# Nanobody mutations against a HigA family antitoxin

The target is a HigA family addiction module antitoxin from Asticcacaulis currens.

Target sequence: MERDSAPPIAIAIPGEILLEEFLKPMNIAVEALADQIGHDQCLIDGFIKGQHRLEPDVLISIDRALGLSDGYWSNVQAQHDNHMAKTRSE

Starting nanobody, numbered sequentially along the chain like the target: QVQLAESGGGLVQAGGSLRLSCAASGRTPKFFAEGWFRQAPGKERDFVAGIFYDGEKPYYADSVKGRFTITRDNYKNTLYLQMDSLKPEDTAVYYCKGTEGDFEHFPFDIVWGQGTLVTVSS

Predicted structure:
């Protein structure tokens, strides 16, 4: 499948990846994720919408809730930040 | 490749109980979440219950809260659905679902089981 070969992670907004690839396929409501990690739903909503970044401790809690290696979401956020910095300087 | 196989379906009277199992086999990476879905005759496939990997905290569709319990045995790599106080409207083919991938290439692969039929008679 052609879409399996694309490396879209650096271009996509990190919160969109969370919503579209993790939450929606397993029917996880944002409220359920927020409750699982002990944080405010509004904070997670803003991240999904690309309105702000998340702090490392929040990102690690999402890593762990989803069974991902520590640092997964920090890496996704950093790759997007680097992409945006390159785009902005051009 | 991960394969999922459901078992435990059958015919039961209203008010009865059944326990479904979903065994994962083949290459067995951890899913970030696993869940149960069901498809009643003439209806779309609907979400029933899911469970987060870490903390194993369950979440449920409103229609089954308080009656169904999802659990996971990480040692056996098996997902369970305990269904109590069954109603005729719970009649459906029940599927387990997982998502897997290298988490660097989208979209992730979706893995479905073949389904197990649950029939609840009045």
């Amino acid at each position: 499948m052609e879409r399996d070969s694309a490396p879209p992670i650096a271009i996509a907004i990190p919160g969109e990846i969370l919503l579209e690839e993790f939450l929606k396929p397993m029917n996880i409501a944002v409220e359920a994720l927020a409750d699982q990690i002990g944080h405010d739903q509004c904070l997670i909503d803003g991240f999904i919408k690309g309105q702000h970044r998340l702090e490392p401790d929040v990102l690690i809690s999402i890593d762990r809730a989803l069974g991902l290696s520590d640092g997964y979401w920090s890496n996704v956020q950093a790759q997007h930040d680097n992409h945006m910095a390159k785009t902005r300087s051009e | 490749q991960v394969q999922l196989a459901e078992s435990g379906g059958g015919l039961v009277q209203a008010g009865g109980s059944l326990r479904l199992s979903c065994a994962a086999s083949g290459r067995t990476p951890k899913f970030f979440a696993e869940g149960w879905f069901r498809q009643a005759p003439g209806k779309e496939r609907d979400f029933v219950a899911g469970i987060f990997y870490d903390g194993e905290k369950p979440y449920y569709a409103d229609s089954v809260k308080g009656r169904f319990t999802i659990t996971r045995d990480n040692y056996k790599n098996t997902l369970y659905l305990q269904m109590d106080s069954l109603k005729p409207e719970d009649t459906a083919v029940y599927y387990c679902k997982g998502t897997e991938g290298d988490f660097e290439h989208f979209p992730f692969d979706i893995v479905w089981g073949q389904g197990t039929l649950v029939t609840v008679s009045s």

All structures and binding effects described here are computed, not measured.

## F32I and F52I

In the starting design, our first reference, F32 in CDR1 rests on target F22, M26 and L66, while F52 in CDR2 lies against target I28, A32, L33 and Q36. Can isoleucine stand in for both rings?

Result: The variant scores far below the reference and has no reliable pose. Isoleucine may cover these surfaces less well, but neither mutation can be blamed separately.

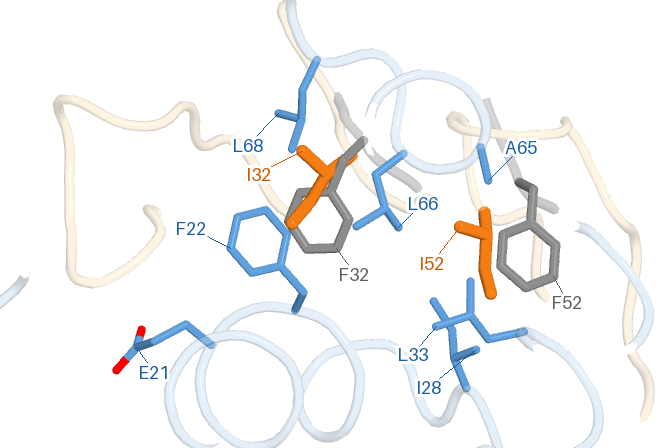
F52I and F32I overlaid on the reference pose near target F22, I28, L33 and L66, with old side chains gray, new ones orange and target residues blue. Here and below, any dashes link polar atoms that lie close in one sampled model; some don't hold up in repeat predictions, and the text doesn't count them.

## F52A and F103R

F103 in CDR3 touches target L68 and Y72, and its backbone hydrogen-bonds to Y72. What if it becomes arginine while F52 shrinks to alanine?

Result: The predicted loss is large, and the binding mode becomes uncertain. Either removing a ring or placing a charge beside nonpolar groups could be responsible.

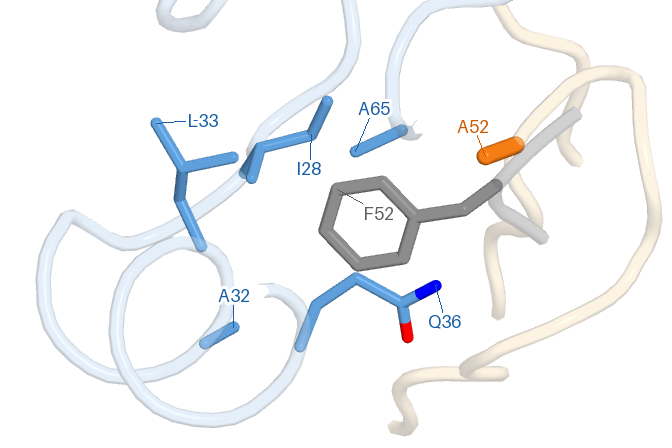
F52A overlaid on the reference pose beside target I28, A32, L33 and Q36.

## A33G and F52G

A33 in CDR1 sits against target M26. What happens when both it and F52 lose their side chains?

Result: Predicted binding is greatly reduced, with no dependable placement. Glycine removes packing surface and loosens the backbone, which could matter at either position.

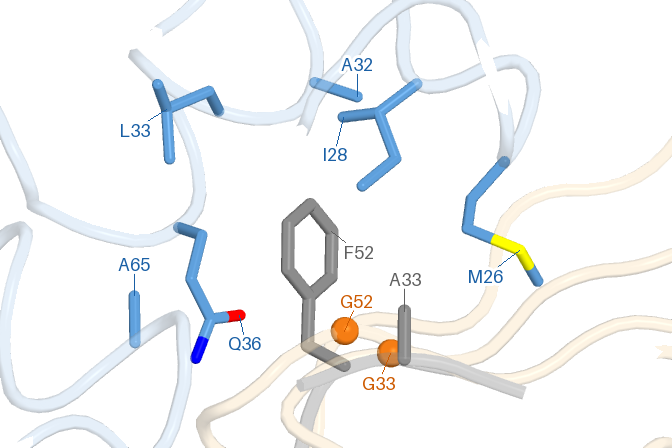
F52G and A33G overlaid on the reference pose near target M26, I28 and L33.

## D54R

D54 in CDR2 touches target R64 and A65, and its backbone hydrogen-bonds to Q36 and A65. How does reversing its charge play out?

Result: The variant scores above the reference and replaces it. R54 makes no lasting contact with the target, so its contacts do not explain the gain.

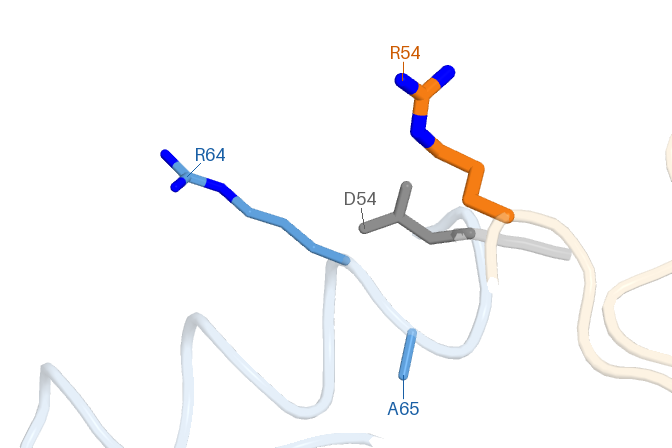
D54R beside target R64 and A65.

## K30R and P107F

K30 in CDR1 grazes target G67, and P107 in CDR3 leans on target R3. Is there room for arginine and phenylalanine?

Result: This pair is predicted to bind far worse, and no clear pose emerges. Added bulk or the loss of proline's backbone constraint might be the cause.

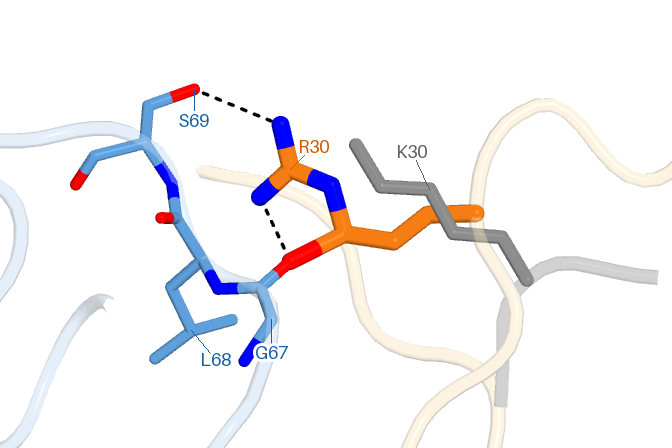
K30R near target G67, L68 and S69.

## E56G and F108P

E56 in CDR2 only brushes target Q36, while F108 in CDR3 rests on target F22. What do glycine and proline do here?

Result: Predicted binding is improved, and both mutations enter the reference. G56 still brushes Q36, and P108 meets target E21 as well as F22. Meanwhile, binder F32 leaves target M26, and binder F103 leaves target F22 and L68. Proline may steady CDR3, and dropping a negative charge near target D35 may help, but their shares are unknown.

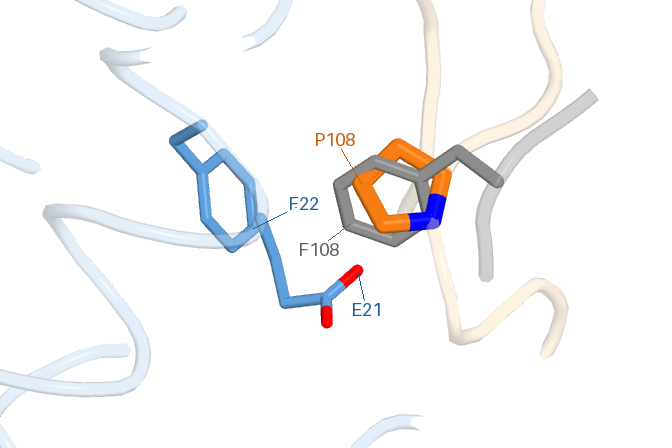
F108P beside target E21 and F22.

## Y59V

Y59 in CDR2 hydrogen-bonds to the backbone of target M26 and lies against I28. Will a small hydrophobic residue serve?

Result: A large predicted loss follows, with no trustworthy pose. Valine lacks both the reach and the hydroxyl that probably let tyrosine hold this target loop.

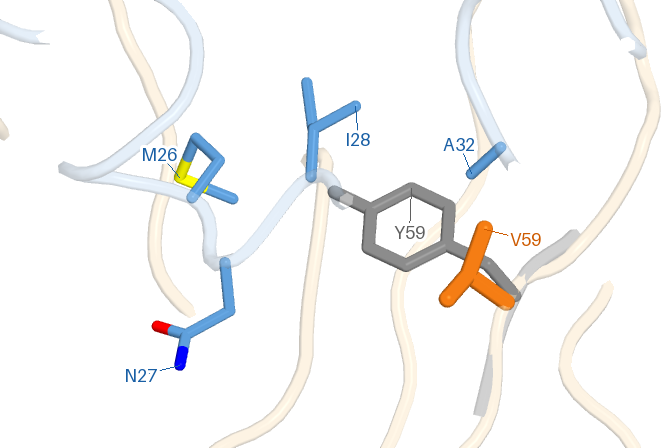
Y59V overlaid on the reference pose near target M26, N27 and I28.

## K57G

K57 in CDR2 now forms a salt bridge with target D35, hydrogen-bonds to its backbone and packs against D35 and Q36. Its own backbone also bonds to Q36. What does glycine change?

Result: The variant is far inferior by the score, and its placement is unresolved. Lysine's long chain and positive tip probably anchor CDR2 to this acidic spot on a target helix.

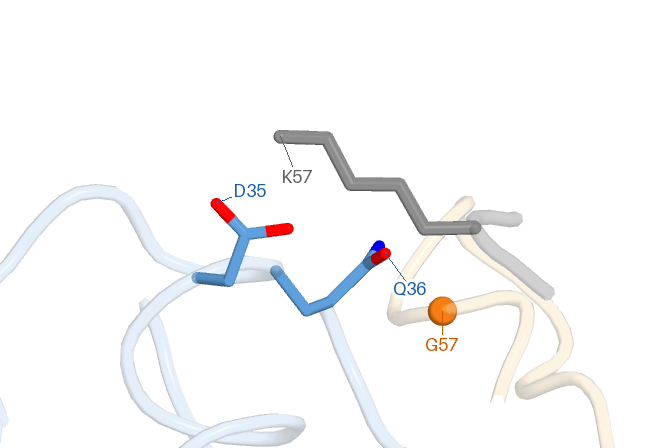
K57G overlaid on the reference pose beside target D35 and Q36.

## F52H

Histidine keeps a flat ring where F52 meets target I28, A32, L33 and Q36. Is that enough?

Result: This single mutation scores far below the reference and yields no convincing pose. The largely nonpolar patch seems to need a large hydrophobic ring, which would also fit the earlier variants carrying isoleucine, alanine or glycine here.

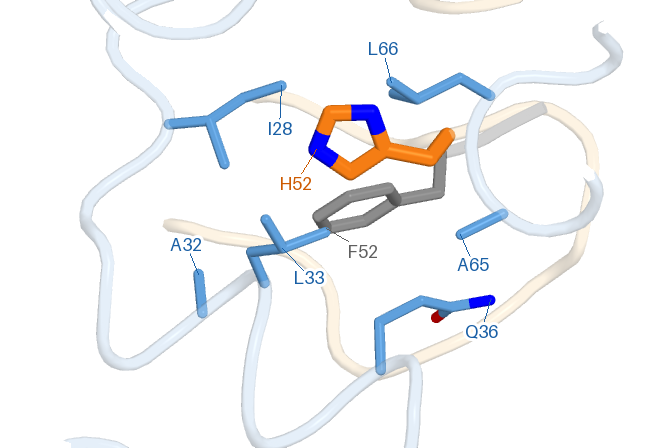
F52H overlaid on the reference pose among target I28, A32, L33, Q36 and L66.

## F32T and T99L

F32 now touches target F22 and L66, and T99 in CDR3 touches target M26. What if the first becomes a small threonine and the second a larger leucine?

Result: The pair brings a predicted gain and becomes the reference. T32 keeps L66 but gives up F22, which L99 now reaches along with M26. Binder F106 also picks up target I9. Leucine plausibly fills space vacated by the ring, although neither mutation is tested alone.

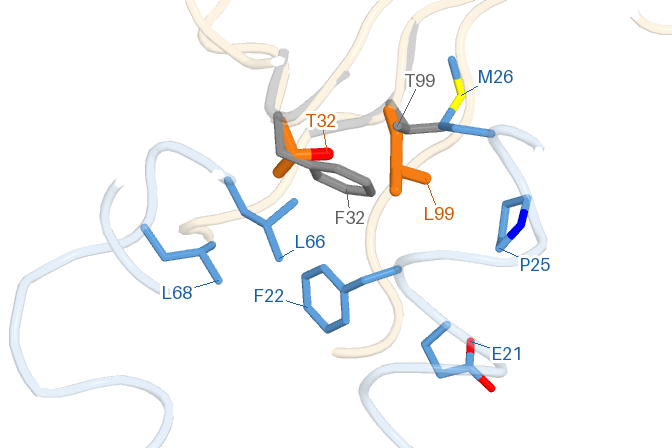
F32T and T99L near target F22, M26 and L66.

## Y53G and P107F

Y53 in CDR2 covers target L66 and G67, whereas P107 now just skims target E21. How does removing one aromatic ring and adding another work out?

Result: The variant is predicted to bind worse. G53 merely grazes target A65. F107 settles on target I9, I17 and E21, but binder F106 loses I17 and E21, and binder K57 stops packing on target D35. New contacts appear from binder T32, R54 and F106 to target L68, G67 and Y72, respectively. The added ring seems mostly to displace its neighbor, perhaps leaving the loss of tyrosine uncompensated.

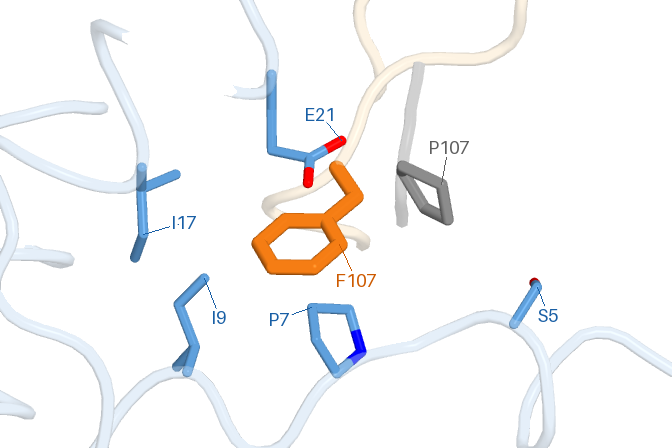
P107F near target I9, I17 and E21.

## K57P

Can proline take over from K57, with its salt bridge to target D35 and backbone bond to Q36?

Result: Predicted binding is sharply reduced. P57 retains only a faint contact with Q36. Like glycine, proline has no charge to offer D35, and it also lacks a backbone hydrogen-bond donor.

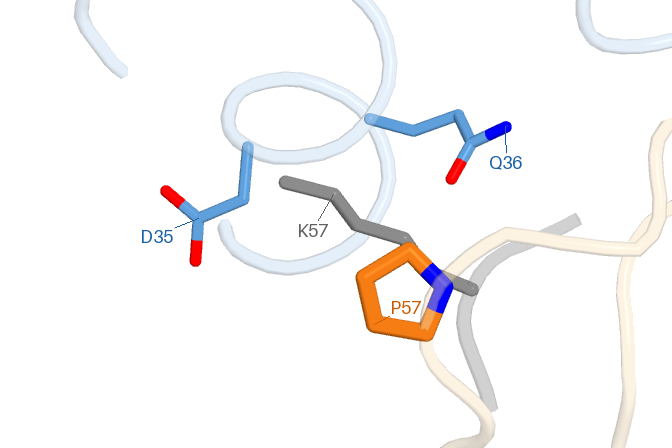
K57P beside target D35 and Q36.

## F31L and K57G

F31 in CDR1 has no consistent contact with the target. What happens when leucine there accompanies glycine in place of K57, the partner of target D35?

Result: The variant falls far below the reference in score, without a settled pose. Losing the lysine is probably sufficient, so little can be learned about leucine.

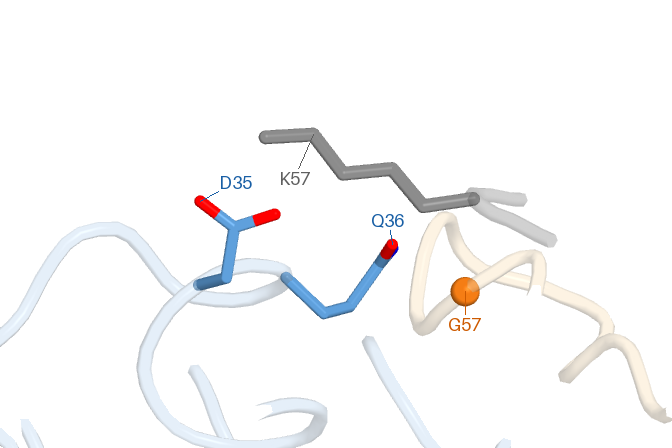
K57G overlaid on the reference pose near target D35 and Q36.

## Y59N

Asparagine can form hydrogen bonds, as Y59 does with the backbone of target M26 while resting on I28. Can it do the same job?

Result: The predicted loss is large. N59 bonds to the backbone of target N27 instead and no longer packs on I28. Binder Y53 also loses target L66, and binder K57 loses its packing and backbone bond with target D35. Together with valine, this suggests that tyrosine's length and ring help position CDR2.

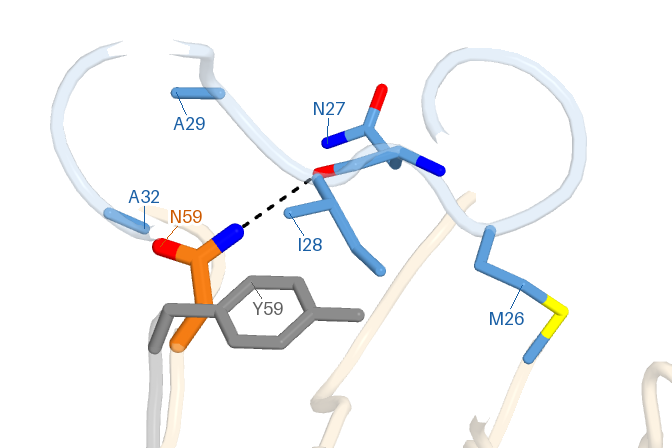
Y59N beside target M26, N27 and I28.

## D102S

D102 in CDR3 lightly touches target L68. Does trading its charge for serine's hydroxyl matter?

Result: Predicted binding is essentially unchanged, and the reference keeps aspartate. S102 just brushes target L68 and Y72, consistent with a peripheral position that contributes little.

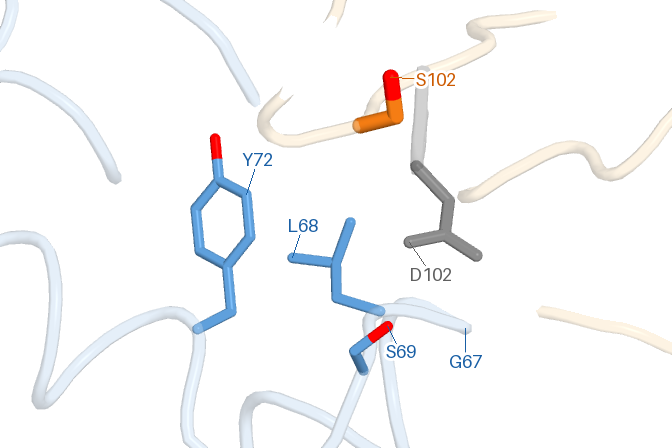
D102S near target L68 and Y72.

## E34M and K57G

E34 in CDR1 is in marginal contact with target M26. What does methionine there do when K57, which holds target D35 and Q36, also becomes glycine?

Result: The variant is far inferior by the score. M34 still only grazes M26, and G57 only grazes Q36. The pose shifts: framework residues F37 and F47 move onto target M26, while binder T32 leaves target L66 and binder F52 leaves target A32 and L33. The missing lysine may let the nanobody slide.

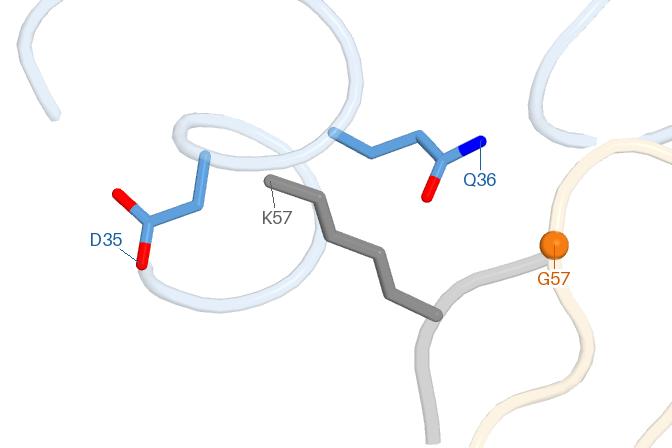
K57G next to target D35 and Q36.

## K57G

The reference now includes T32 and L99, and K57 still pairs with target D35. How does K57G alone fare in this setting?

Result: It is again predicted to bind far worse, with no reliable pose. The repacking around target F22 apparently cannot replace the lysine's interactions.

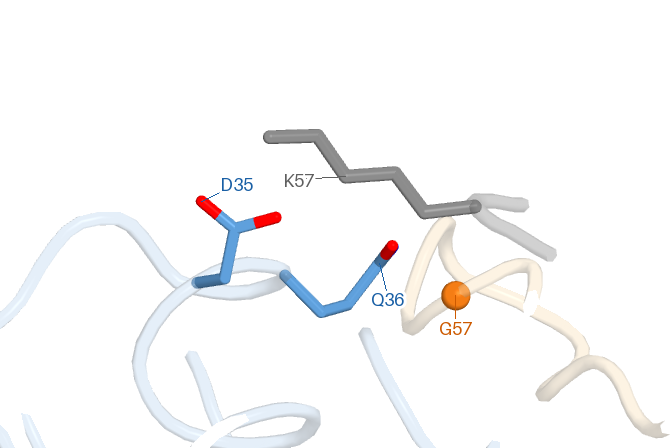
K57G overlaid on the reference pose by target D35 and Q36.

## K57G and F106G

F106 in CDR3 lies across target I9, I17 and E21. What follows if both it and K57, at target D35, become glycine?

Result: Predicted binding drops steeply, and the pose is indeterminate. K57G does this by itself, so the importance of F106 remains open.

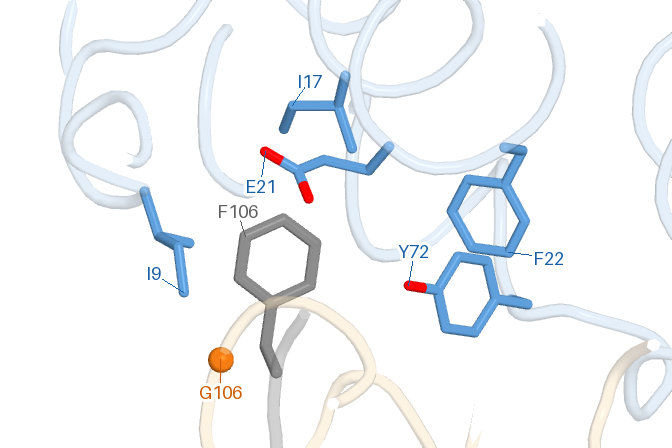
F106G near target I9, I17 and E21.

## G35Y

G35 in CDR1 makes slight contact with target M26. What does a tyrosine add here?

Result: The variant scores far below the reference and finds no well-defined pose. The bulky ring may crowd the target's loop or the nanobody's own side chains.

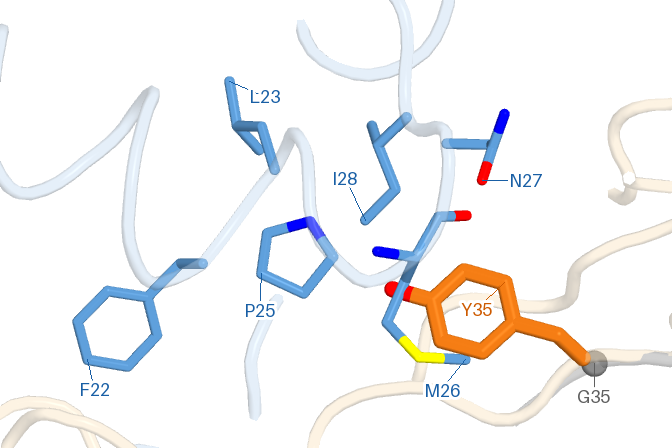
G35Y overlaid on the reference pose near target P25, M26 and N27.

## The final design

The best design carries F32T, D54R, E56G, T99L and F108P. It scores far above the start, and its interface is predicted with confidence.

Final sequence: QVQLAESGGGLVQAGGSLRLSCAASGRTPKFTAEGWFRQAPGKERDFVAGIFYRGGKPYYADSVKGRFTITRDNYKNTLYLQMDSLKPEDTAVYYCKGLEGDFEHFPPDIVWGQGTLVTVSS

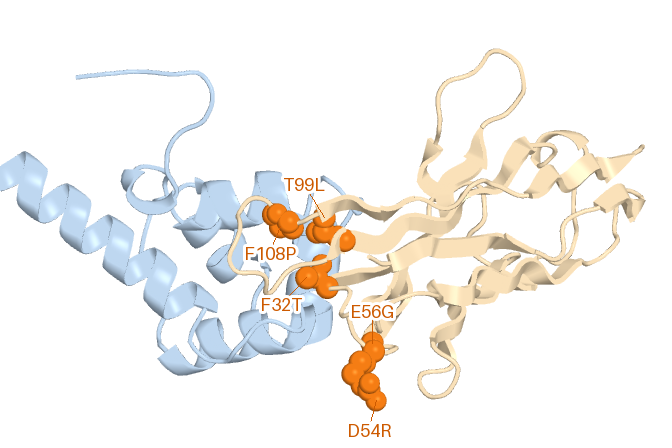
The final complex, with the target pale blue, the binder pale orange and side chains that differ from the start as orange spheres.

## What this target wants from a binder

The predictions most clearly favor three CDR2 residues. Position 52 calls for a large hydrophobic ring against target I28, A32, L33, Q36, A65 and L66. Position 57 suits a long, positive side chain that reaches target D35. Position 59 favors tyrosine, which both covers target I28 and bonds to the backbone of M26.

Around target F22, M26 and L66, the predictions favor a small T32 paired with a hydrophobic L99. They also prefer arginine to aspartate at binder position 54, for unclear reasons, and favor G56 together with P108. Binder Y53 on target L66 and G67, F106 on target I9, I17 and E21, and K97 bonded to the backbone of target P25 also support the modelled interface, though none is tested alone.

The changes to avoid, by these predictions, are smaller or more polar residues at binder positions 52 and 59, glycine or proline at 57, and a bulky ring at 35. New contacts alone are a poor guide, since an added ring can simply take over a surface its neighbor already covers.